# Sequence changes in a nanobody designed against a Nocardiopsis DUF3024 protein

The target is a DUF3024 domain-containing protein from Nocardiopsis.

Target sequence, possibly a single domain: MTIRQERRHTLHAWPGESEDETELRLLRVRYDDHLIWRATREDMTPGAWCSQRLADAAQFSAATADELRELLEKER

Starting nanobody, numbered sequentially rather than by an antibody scheme: QVQLQESGGGLVQAGGSLRLSCAASGNIGGIAAGGWYRQAPGKEREFVAGIVDDWIKYADSVKGRFTISRDNAKNTVYLQMNSLKPEDTAVYYCAAIDHHRTPQYWGQGTQVTVSS

Folding the sequences together gives this model.
Amino acid sequence: MTIRQERRHTLHAWPGESEDETELRLLRVRYDDHLIWRATREDMTPGAWCSQRLADAAQFSAATADELRELLEKER
Amino acid sequence: QVQLQESGGGLVQAGGSLRLSCAASGNIGGIAAGGWYRQAPGKEREFVAGIVDDWIKYADSVKGRFTISRDNAKNTVYLQMNSLKPEDTAVYYCAAIDHHRTPQYWGQGTQVTVSS
Repeated sequence: MTIRQERRHTLHAWPGESEDETELRLLRVRYDDHLIWRATREDMTPGAWCSQRLADAAQFSAATADELRELLEKER
Repeated sequence: QVQLQESGGGLVQAGGSLRLSCAASGNIGGIAAGGWYRQAPGKEREFVAGIVDDWIKYADSVKGRFTISRDNAKNTVYLQMNSLKPEDTAVYYCAAIDHHRTPQYWGQGTQVTVSS
């Protein structure tokens, strides 16, 4: 599928998108002054929700998407 | 231990191009996120470009001129710099985050000098 840019402009879940994939996409849209990703656990499953602020490379991480969102809102 | 080594810097005339490379070595499980920062004399370090998965961000000052990419098989991140301007003169640093750990790694920097 080559619709990645079009998907980046929607605020709702895309077909076939998991709940976590939707949250990641929405975080990336909202906090476009950060790089945002999921850490990979030893068993290769997704782990912590991570970000790096572009301006100074400061890092943030949290156990859930909601917790990361709260951290990033405090940094705005 | 993971080490990052930048290469590809040098002296170039305005309008020219350079390609920077940042190779990761050591006990690395793969690069989760990579990026480039730069610092000109008397200025603070500033973000240039970053890449995570297929998601890419650029500083406004380099959009359309610089392209970041990576080769996961080689654990290397690249910065293609075109249409270089004297204001791009700086030491360029790469940064990387390992897939299995959150510590950020930095290179020692490579000088880019753009003469008018």

All structures and outcomes here are computed predictions, and none comes from a binding experiment.

## Round 1

The first mutation changes threonine 102 to leucine in the nanobody's CDR3. The starting design, which is the parent sequence, has no reliable pose, so the threonine has no assignable contacts. The variant scores level with it and is set aside. Leu102 lies against target Cys50, and its backbone hydrogen-bonds to target Gln59, but these contacts bring no evident gain.

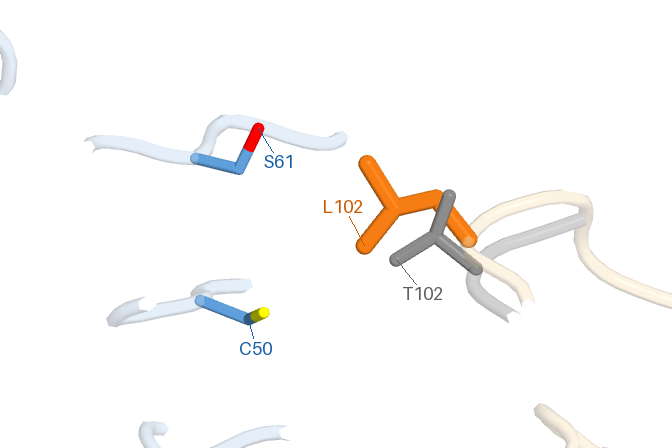
Threonine 102 to leucine near target Cys50 and Ser61, with the old side chain gray, the new one orange and target residues blue. Only one of the repeated predictions is pictured each time, with dashes for its possible hydrogen bonds; the text counts only contacts that most of the models share.

## Round 2

In CDR2, aspartate 53 to glycine removes a negative side chain with no established partner. Predicted binding is essentially unchanged, and the parent sequence stays. The pose remains too uncertain to show what the charge does.

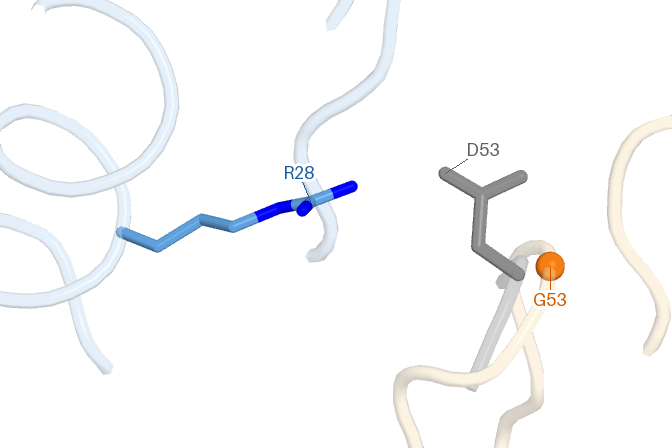
Aspartate 53 to glycine, with target Arg28.

## Round 3

Two CDR2 residues of unknown contacts change together, glycine 50 to lysine and lysine 57 to arginine. The pair is predicted to bind worse and is discarded. No dependable pose emerges. The added bulk and charge at position 50 may be hard to accommodate, but either mutation could be responsible.

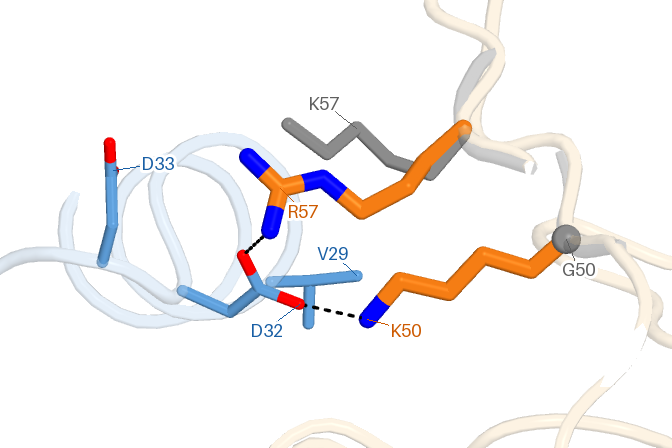
Lysine 57 to arginine and glycine 50 to lysine near target Val29, Asp32 and Asp33, with the old binder overlaid on the new pose.

## Round 4

Glycine 50 to glutamate in CDR2 accompanies isoleucine 97 to proline in CDR3, both at sites without defined contacts. This variant scores below the parent sequence and is dropped, its placement still uncertain. Both charges have now appeared at position 50 in poorer variants, which could point to a size limit, although proline may also distort CDR3.

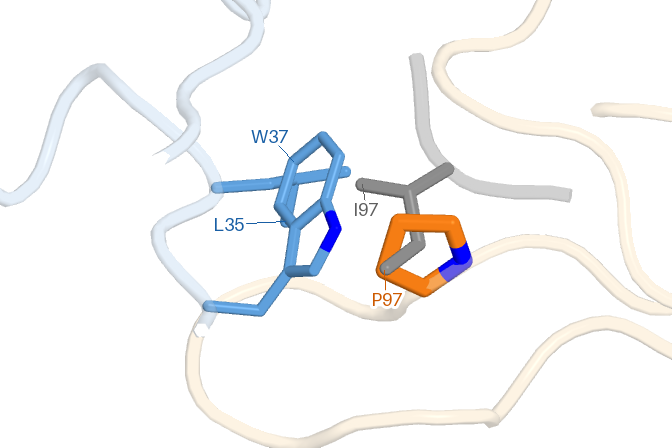
Isoleucine 97 to proline near target Leu35 and Trp37, with the old binder overlaid on the new pose.

## Round 5

Histidine 99 to glutamine alters a CDR3 residue whose partners are unresolved. The score hardly moves, so histidine stays. Gln99 forms a backbone-to-backbone hydrogen bond with target Thr40, an interaction that needs no particular glutamine chemistry.

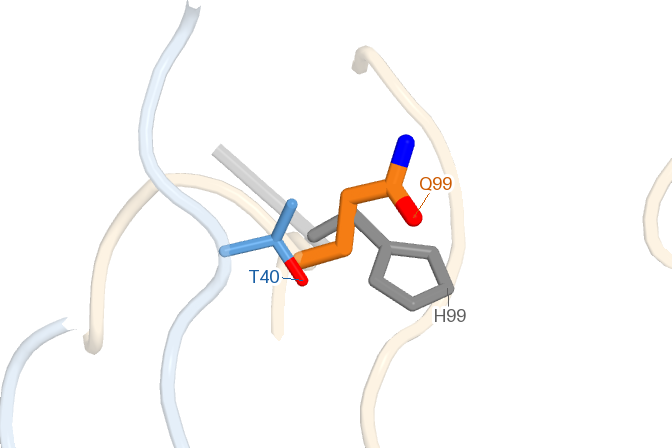
Histidine 99 to glutamine, with target Thr40.

## Round 6

This round combines alanine 33 to proline in CDR1 with glutamine 104 to asparagine in CDR3, neither original residue having a known contact. The result is an equivalent predicted binder and is not kept. Asn104 hydrogen-bonds to target Gln52, a natural pairing of amides, while Pro33 makes no persistent contact.

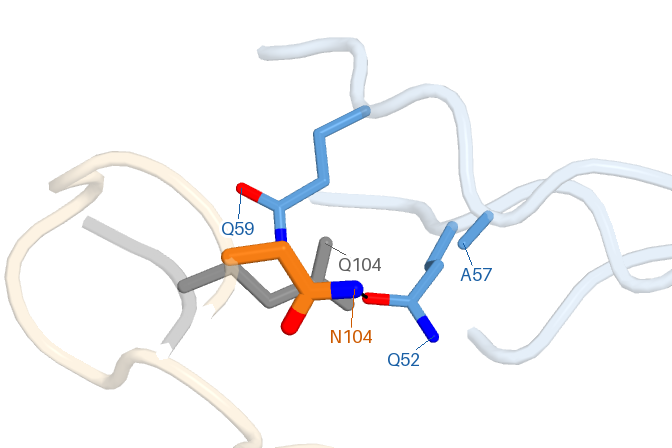
Glutamine 104 to asparagine, with target Gln52, Ala57 and Gln59.

## Round 7

Aspartate 98 to glutamate lengthens an acidic CDR3 side chain with no identified partner. No real change in affinity is expected, and the parent sequence is retained. The extra reach does not settle the pose.

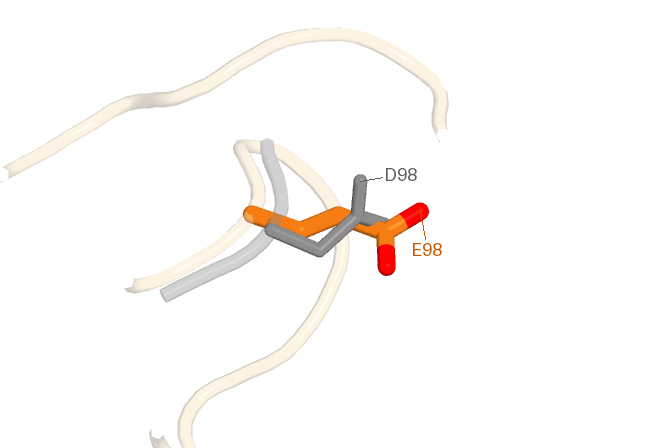
Aspartate 98 to glutamate, with no target residue close enough to draw.

## Round 8

Glycine 34 to arginine in CDR1 is paired with threonine 102 to serine in CDR3, where the original contacts are undetermined. By the score the variant is comparable to the parent sequence, which stands. Adding a long cation and trimming a methyl group leaves the docking unresolved.

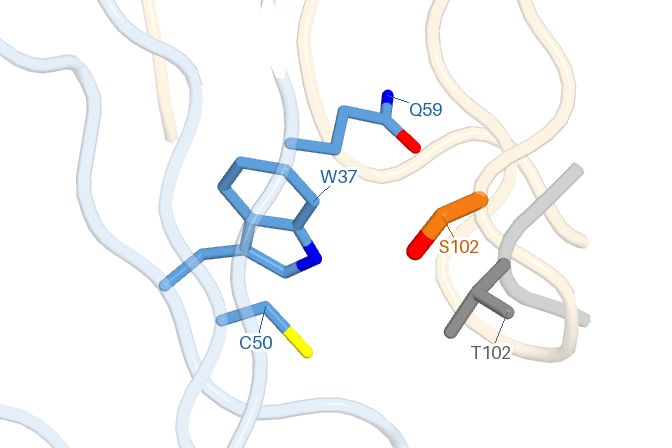
Threonine 102 to serine, with target Trp37, Cys50 and Gln59.

## Round 9

Aspartate 54 to glutamate extends a CDR2 residue that cannot yet be placed on the target. The variant is predicted to bind about as well and is not adopted. This conservative exchange keeps the charge and yields no trustworthy pose.

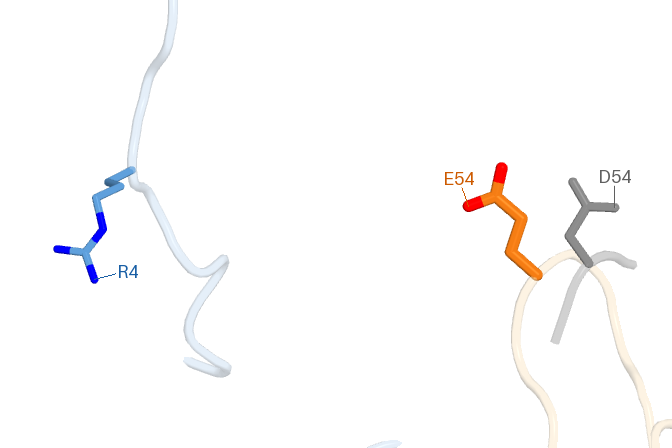
Aspartate 54 to glutamate, with target Arg4.

## Round 10

Aspartate 53 to arginine in CDR2 and isoleucine 97 to arginine in CDR3 replace two residues without assigned partners. Together they are expected to reduce affinity, and both are rejected. No credible pose explains the loss. Charge reversal at 53 could matter, as could losing the hydrophobic Ile97, which is also absent from the poorer variant of round 4.

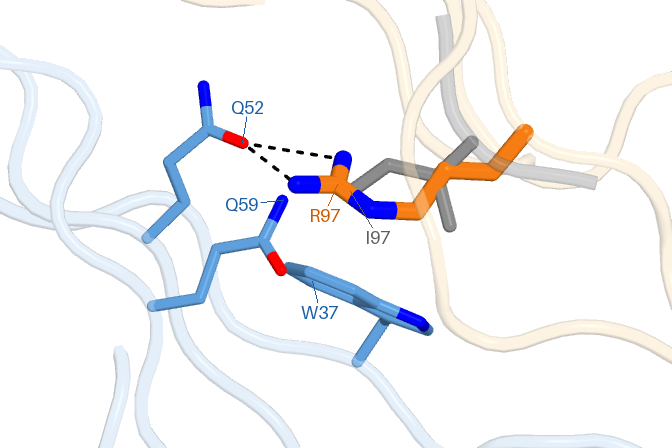
Isoleucine 97 to arginine, with target Trp37, Gln52 and Gln59.

## Round 11

The mutations are glycine 34 to serine in CDR1 and lysine 57 to glycine in CDR2, again without known starting contacts. The variant is inferior by the score and is abandoned. Its pose is unreliable. Position 34 accepted arginine in round 8, so suspicion falls on the loss of Lys57, though that change is not isolated.

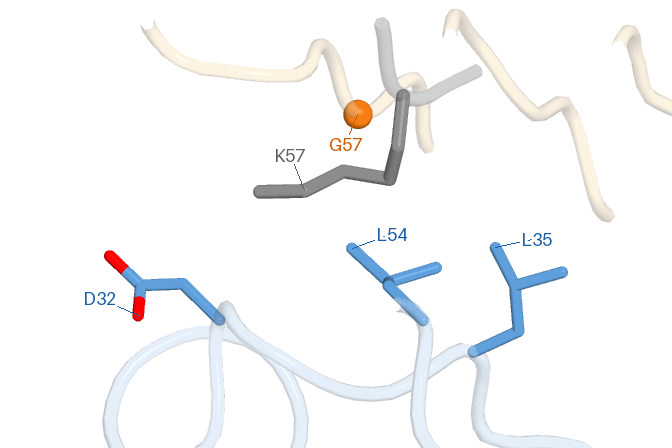
Lysine 57 to glycine, with target Asp32, Leu35 and Leu54.

## Round 12

Glycine 34 to lysine adds a flexible cation at a CDR1 site with no mapped contact. It scores alongside the parent sequence, and glycine stays. The complex remains poorly defined, with no sign that positive charge helps here.

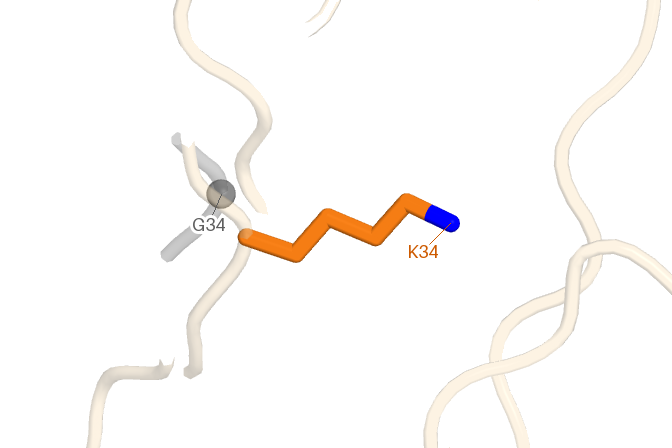
Glycine 34 to lysine, with no target residue near enough to show.

## Round 13

Glycine 34 to glutamine and aspartate 54 to asparagine place amides in CDR1 and CDR2, at sites whose partners are unknown. Predicted binding holds steady, and neither is carried forward. Both positions seem tolerant, although that says little without a settled pose.

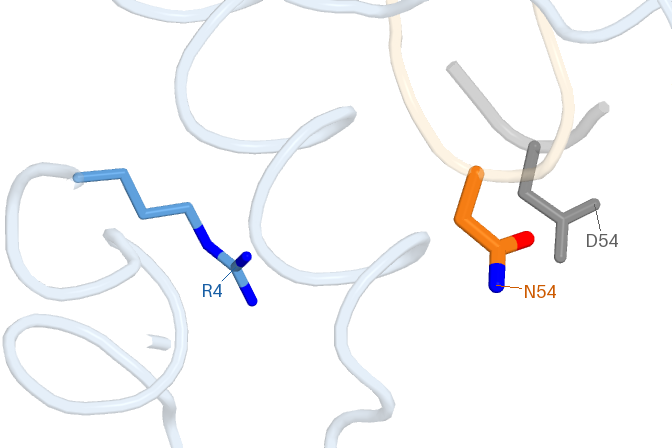
Aspartate 54 to asparagine, with target Arg4.

## Round 14

Glycine 50 to lysine in CDR2 now comes with histidine 99 to serine in CDR3, and neither old residue has defined contacts. The combination is a poorer predicted binder and is discarded. It too lacks a convincing pose. Every variant replacing Gly50 has fared worse, suggesting that long charged side chains fit badly there, though each carries a second mutation.

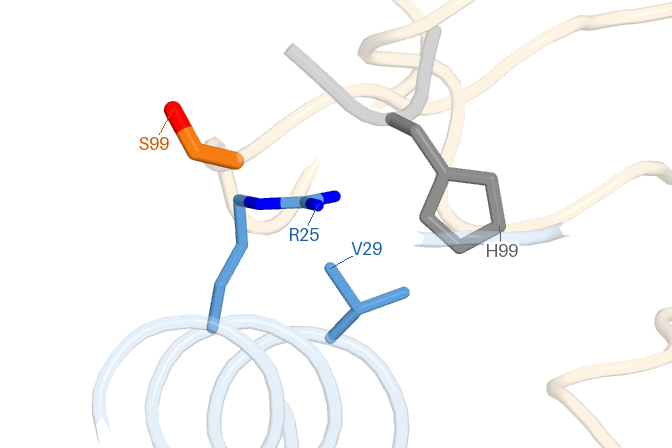
Histidine 99 to serine near target Arg25 and Val29, with the old binder overlaid on the new pose.

## Round 15

Histidine 100 to valine puts a small, branched hydrophobe in place of a CDR3 ring with no established contacts. The variant scores above the parent sequence and replaces it. The nanobody now has a defined pose, with Val100 resting against Glu42 in a target loop. Valine may suit the aliphatic part of that glutamate, or its restricted backbone preferences may steady CDR3.

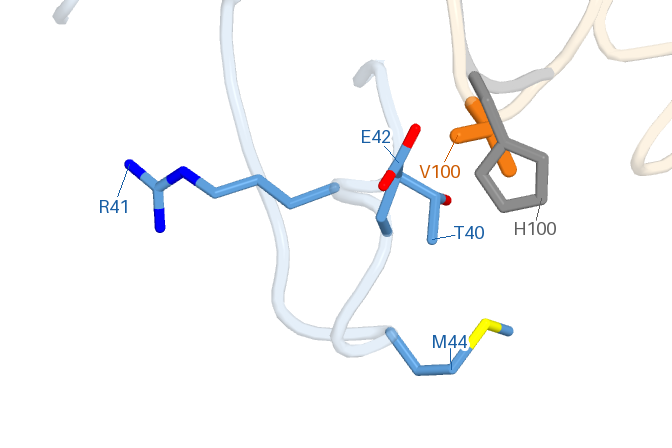
Histidine 100 to valine, with target Thr40, Arg41, Glu42 and Met44.

## Round 16

Alanine 32 to glycine in CDR1 is combined with threonine 102 to leucine in CDR3. In the parent sequence, Ala32 only grazes target Trp37, and Thr102 lightly brushes target Ala39 and Gln59. The pair is expected to enhance affinity, and both mutations enter the parent sequence.

Leu102 fits against target Ala39 and Cys50, and its backbone hydrogen-bonds to target Gln59. Gly32 has no lasting contact, but binder Ala33 now meets target Trp37, and binder Ile97 meets target Gln52 and Gln59. Leucine plausibly covers the small nonpolar residues on the target's strands better than threonine, while glycine may let CDR1 settle closer. Leucine alone made no difference in round 1, so the gain may depend on Val100, Gly32 or both.

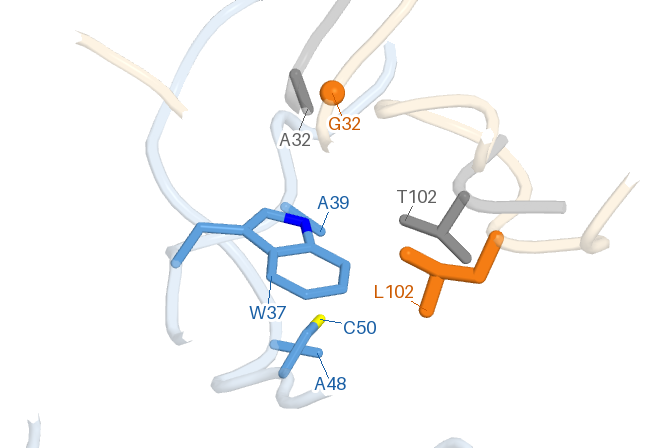
Threonine 102 to leucine and alanine 32 to glycine, with target Trp37, Ala39, Ala48 and Cys50.

## Round 17

Histidine 99 to aspartate changes a CDR3 residue that now shares a backbone-to-backbone hydrogen bond with target Thr40. This variant is predicted to bind better and becomes the parent sequence. Asp99 keeps that bond and adds another to Thr40, while binder Gln104 gains one to the backbone of target Ala57. A short carboxylate probably offers a well-placed acceptor beside this strand. The earlier glutamine and serine were tested on a poorly posed parent sequence, so they are not direct comparisons.

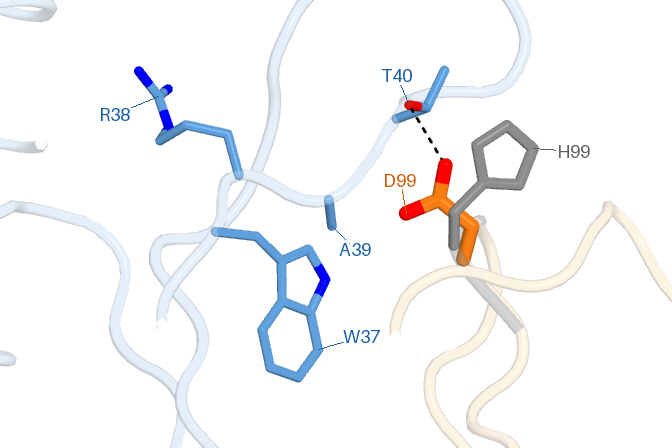
Histidine 99 to aspartate, with target Trp37, Arg38, Ala39 and Thr40.

## Round 18

Both mutations fall in CDR1, glycine 30 to phenylalanine and alanine 33 to proline. Gly30 has no regular contact, whereas Ala33 lies against target Trp37. The variant scores below the parent sequence and is dropped. Phe30 finds no stable partner, and Pro33 still touches Trp37. Binder Asp99 gains contact with target Ala39 and hydrogen bonds to target Trp37 and the Thr40 backbone, but binder Gln104 loses its bond to target Ala57. A change in CDR1 thus appears to shift how CDR3 sits.

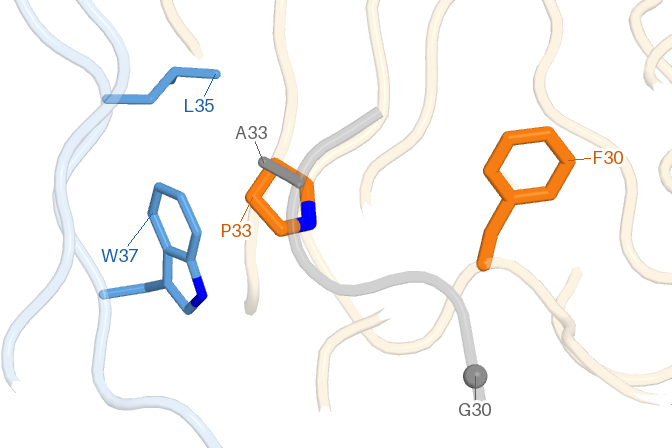
Alanine 33 to proline and glycine 30 to phenylalanine, with target Leu35 and Trp37.

## Round 19

Alanine 33 to proline is made alone, at the CDR1 residue adjoining target Trp37. It is inferior by the score, so the parent sequence stands. The Trp37 contact persists, and the gains at binder Asp99 and the loss at binder Gln104 recur, showing that proline suffices to cause them. Its rigid ring may shift the fit unfavorably despite the added contacts. That cost might have been hidden in round 6, when residue 33 did not engage the target.

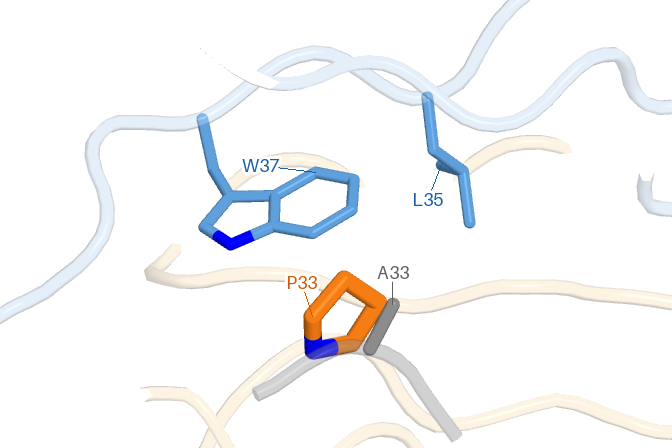
Alanine 33 to proline, with target Leu35 and Trp37.

## The final design and what the target favors

The best design comes from round 17 and carries Gly32, Asp99, Val100 and Leu102. It scores far above the start, although its predicted interface is only moderately confident.

Final sequence: QVQLQESGGGLVQAGGSLRLSCAASGNIGGIGAGGWYRQAPGKEREFVAGIVDDWIKYADSVKGRFTISRDNAKNTVYLQMNSLKPEDTAVYYCAAIDDVRLPQYWGQGTQVTVSS

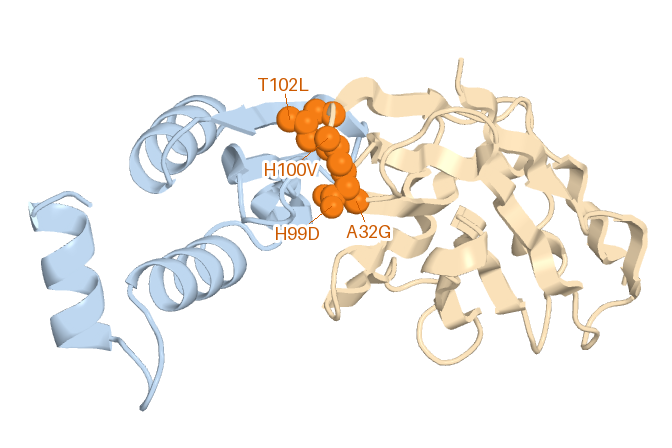
The final complex, with the target pale blue, the binder pale orange and side chains that differ from the start as orange spheres.

The predictions favor a CDR3 that combines packing with hydrogen bonds along the target's strands. This means a short acceptor at 99 for target Thr40, a compact hydrophobe at 100 for target Glu42, and leucine at 102 for target Cys50, with its backbone bonded to target Gln59. Binder Ile97 covers target Trp37, Gln52 and Gln59, and the amide of binder Gln104 bonds to target Gln52 and the Ala57 backbone. In CDR1, small residues are preferred, with Gly32 preceding the Ala33 that meets target Trp37.

Unchanged residues supply the rest of the modelled interface. In CDR2, Val52 and Trp55 provide nonpolar surface around target Leu35, Asp53 forms a salt bridge with target Arg28, and Lys57 reaches target Asp32, Leu35 and Leu54. The framework aromatics Tyr37, Phe47 and Trp106 cover target Leu54 and Ala57, though none was varied.

The predictions disfavor proline at binder position 33 once the pose is established. On weaker evidence from paired mutations, they also argue against long charged residues at 50, arginine at 53, and replacing Lys57 or Ile97.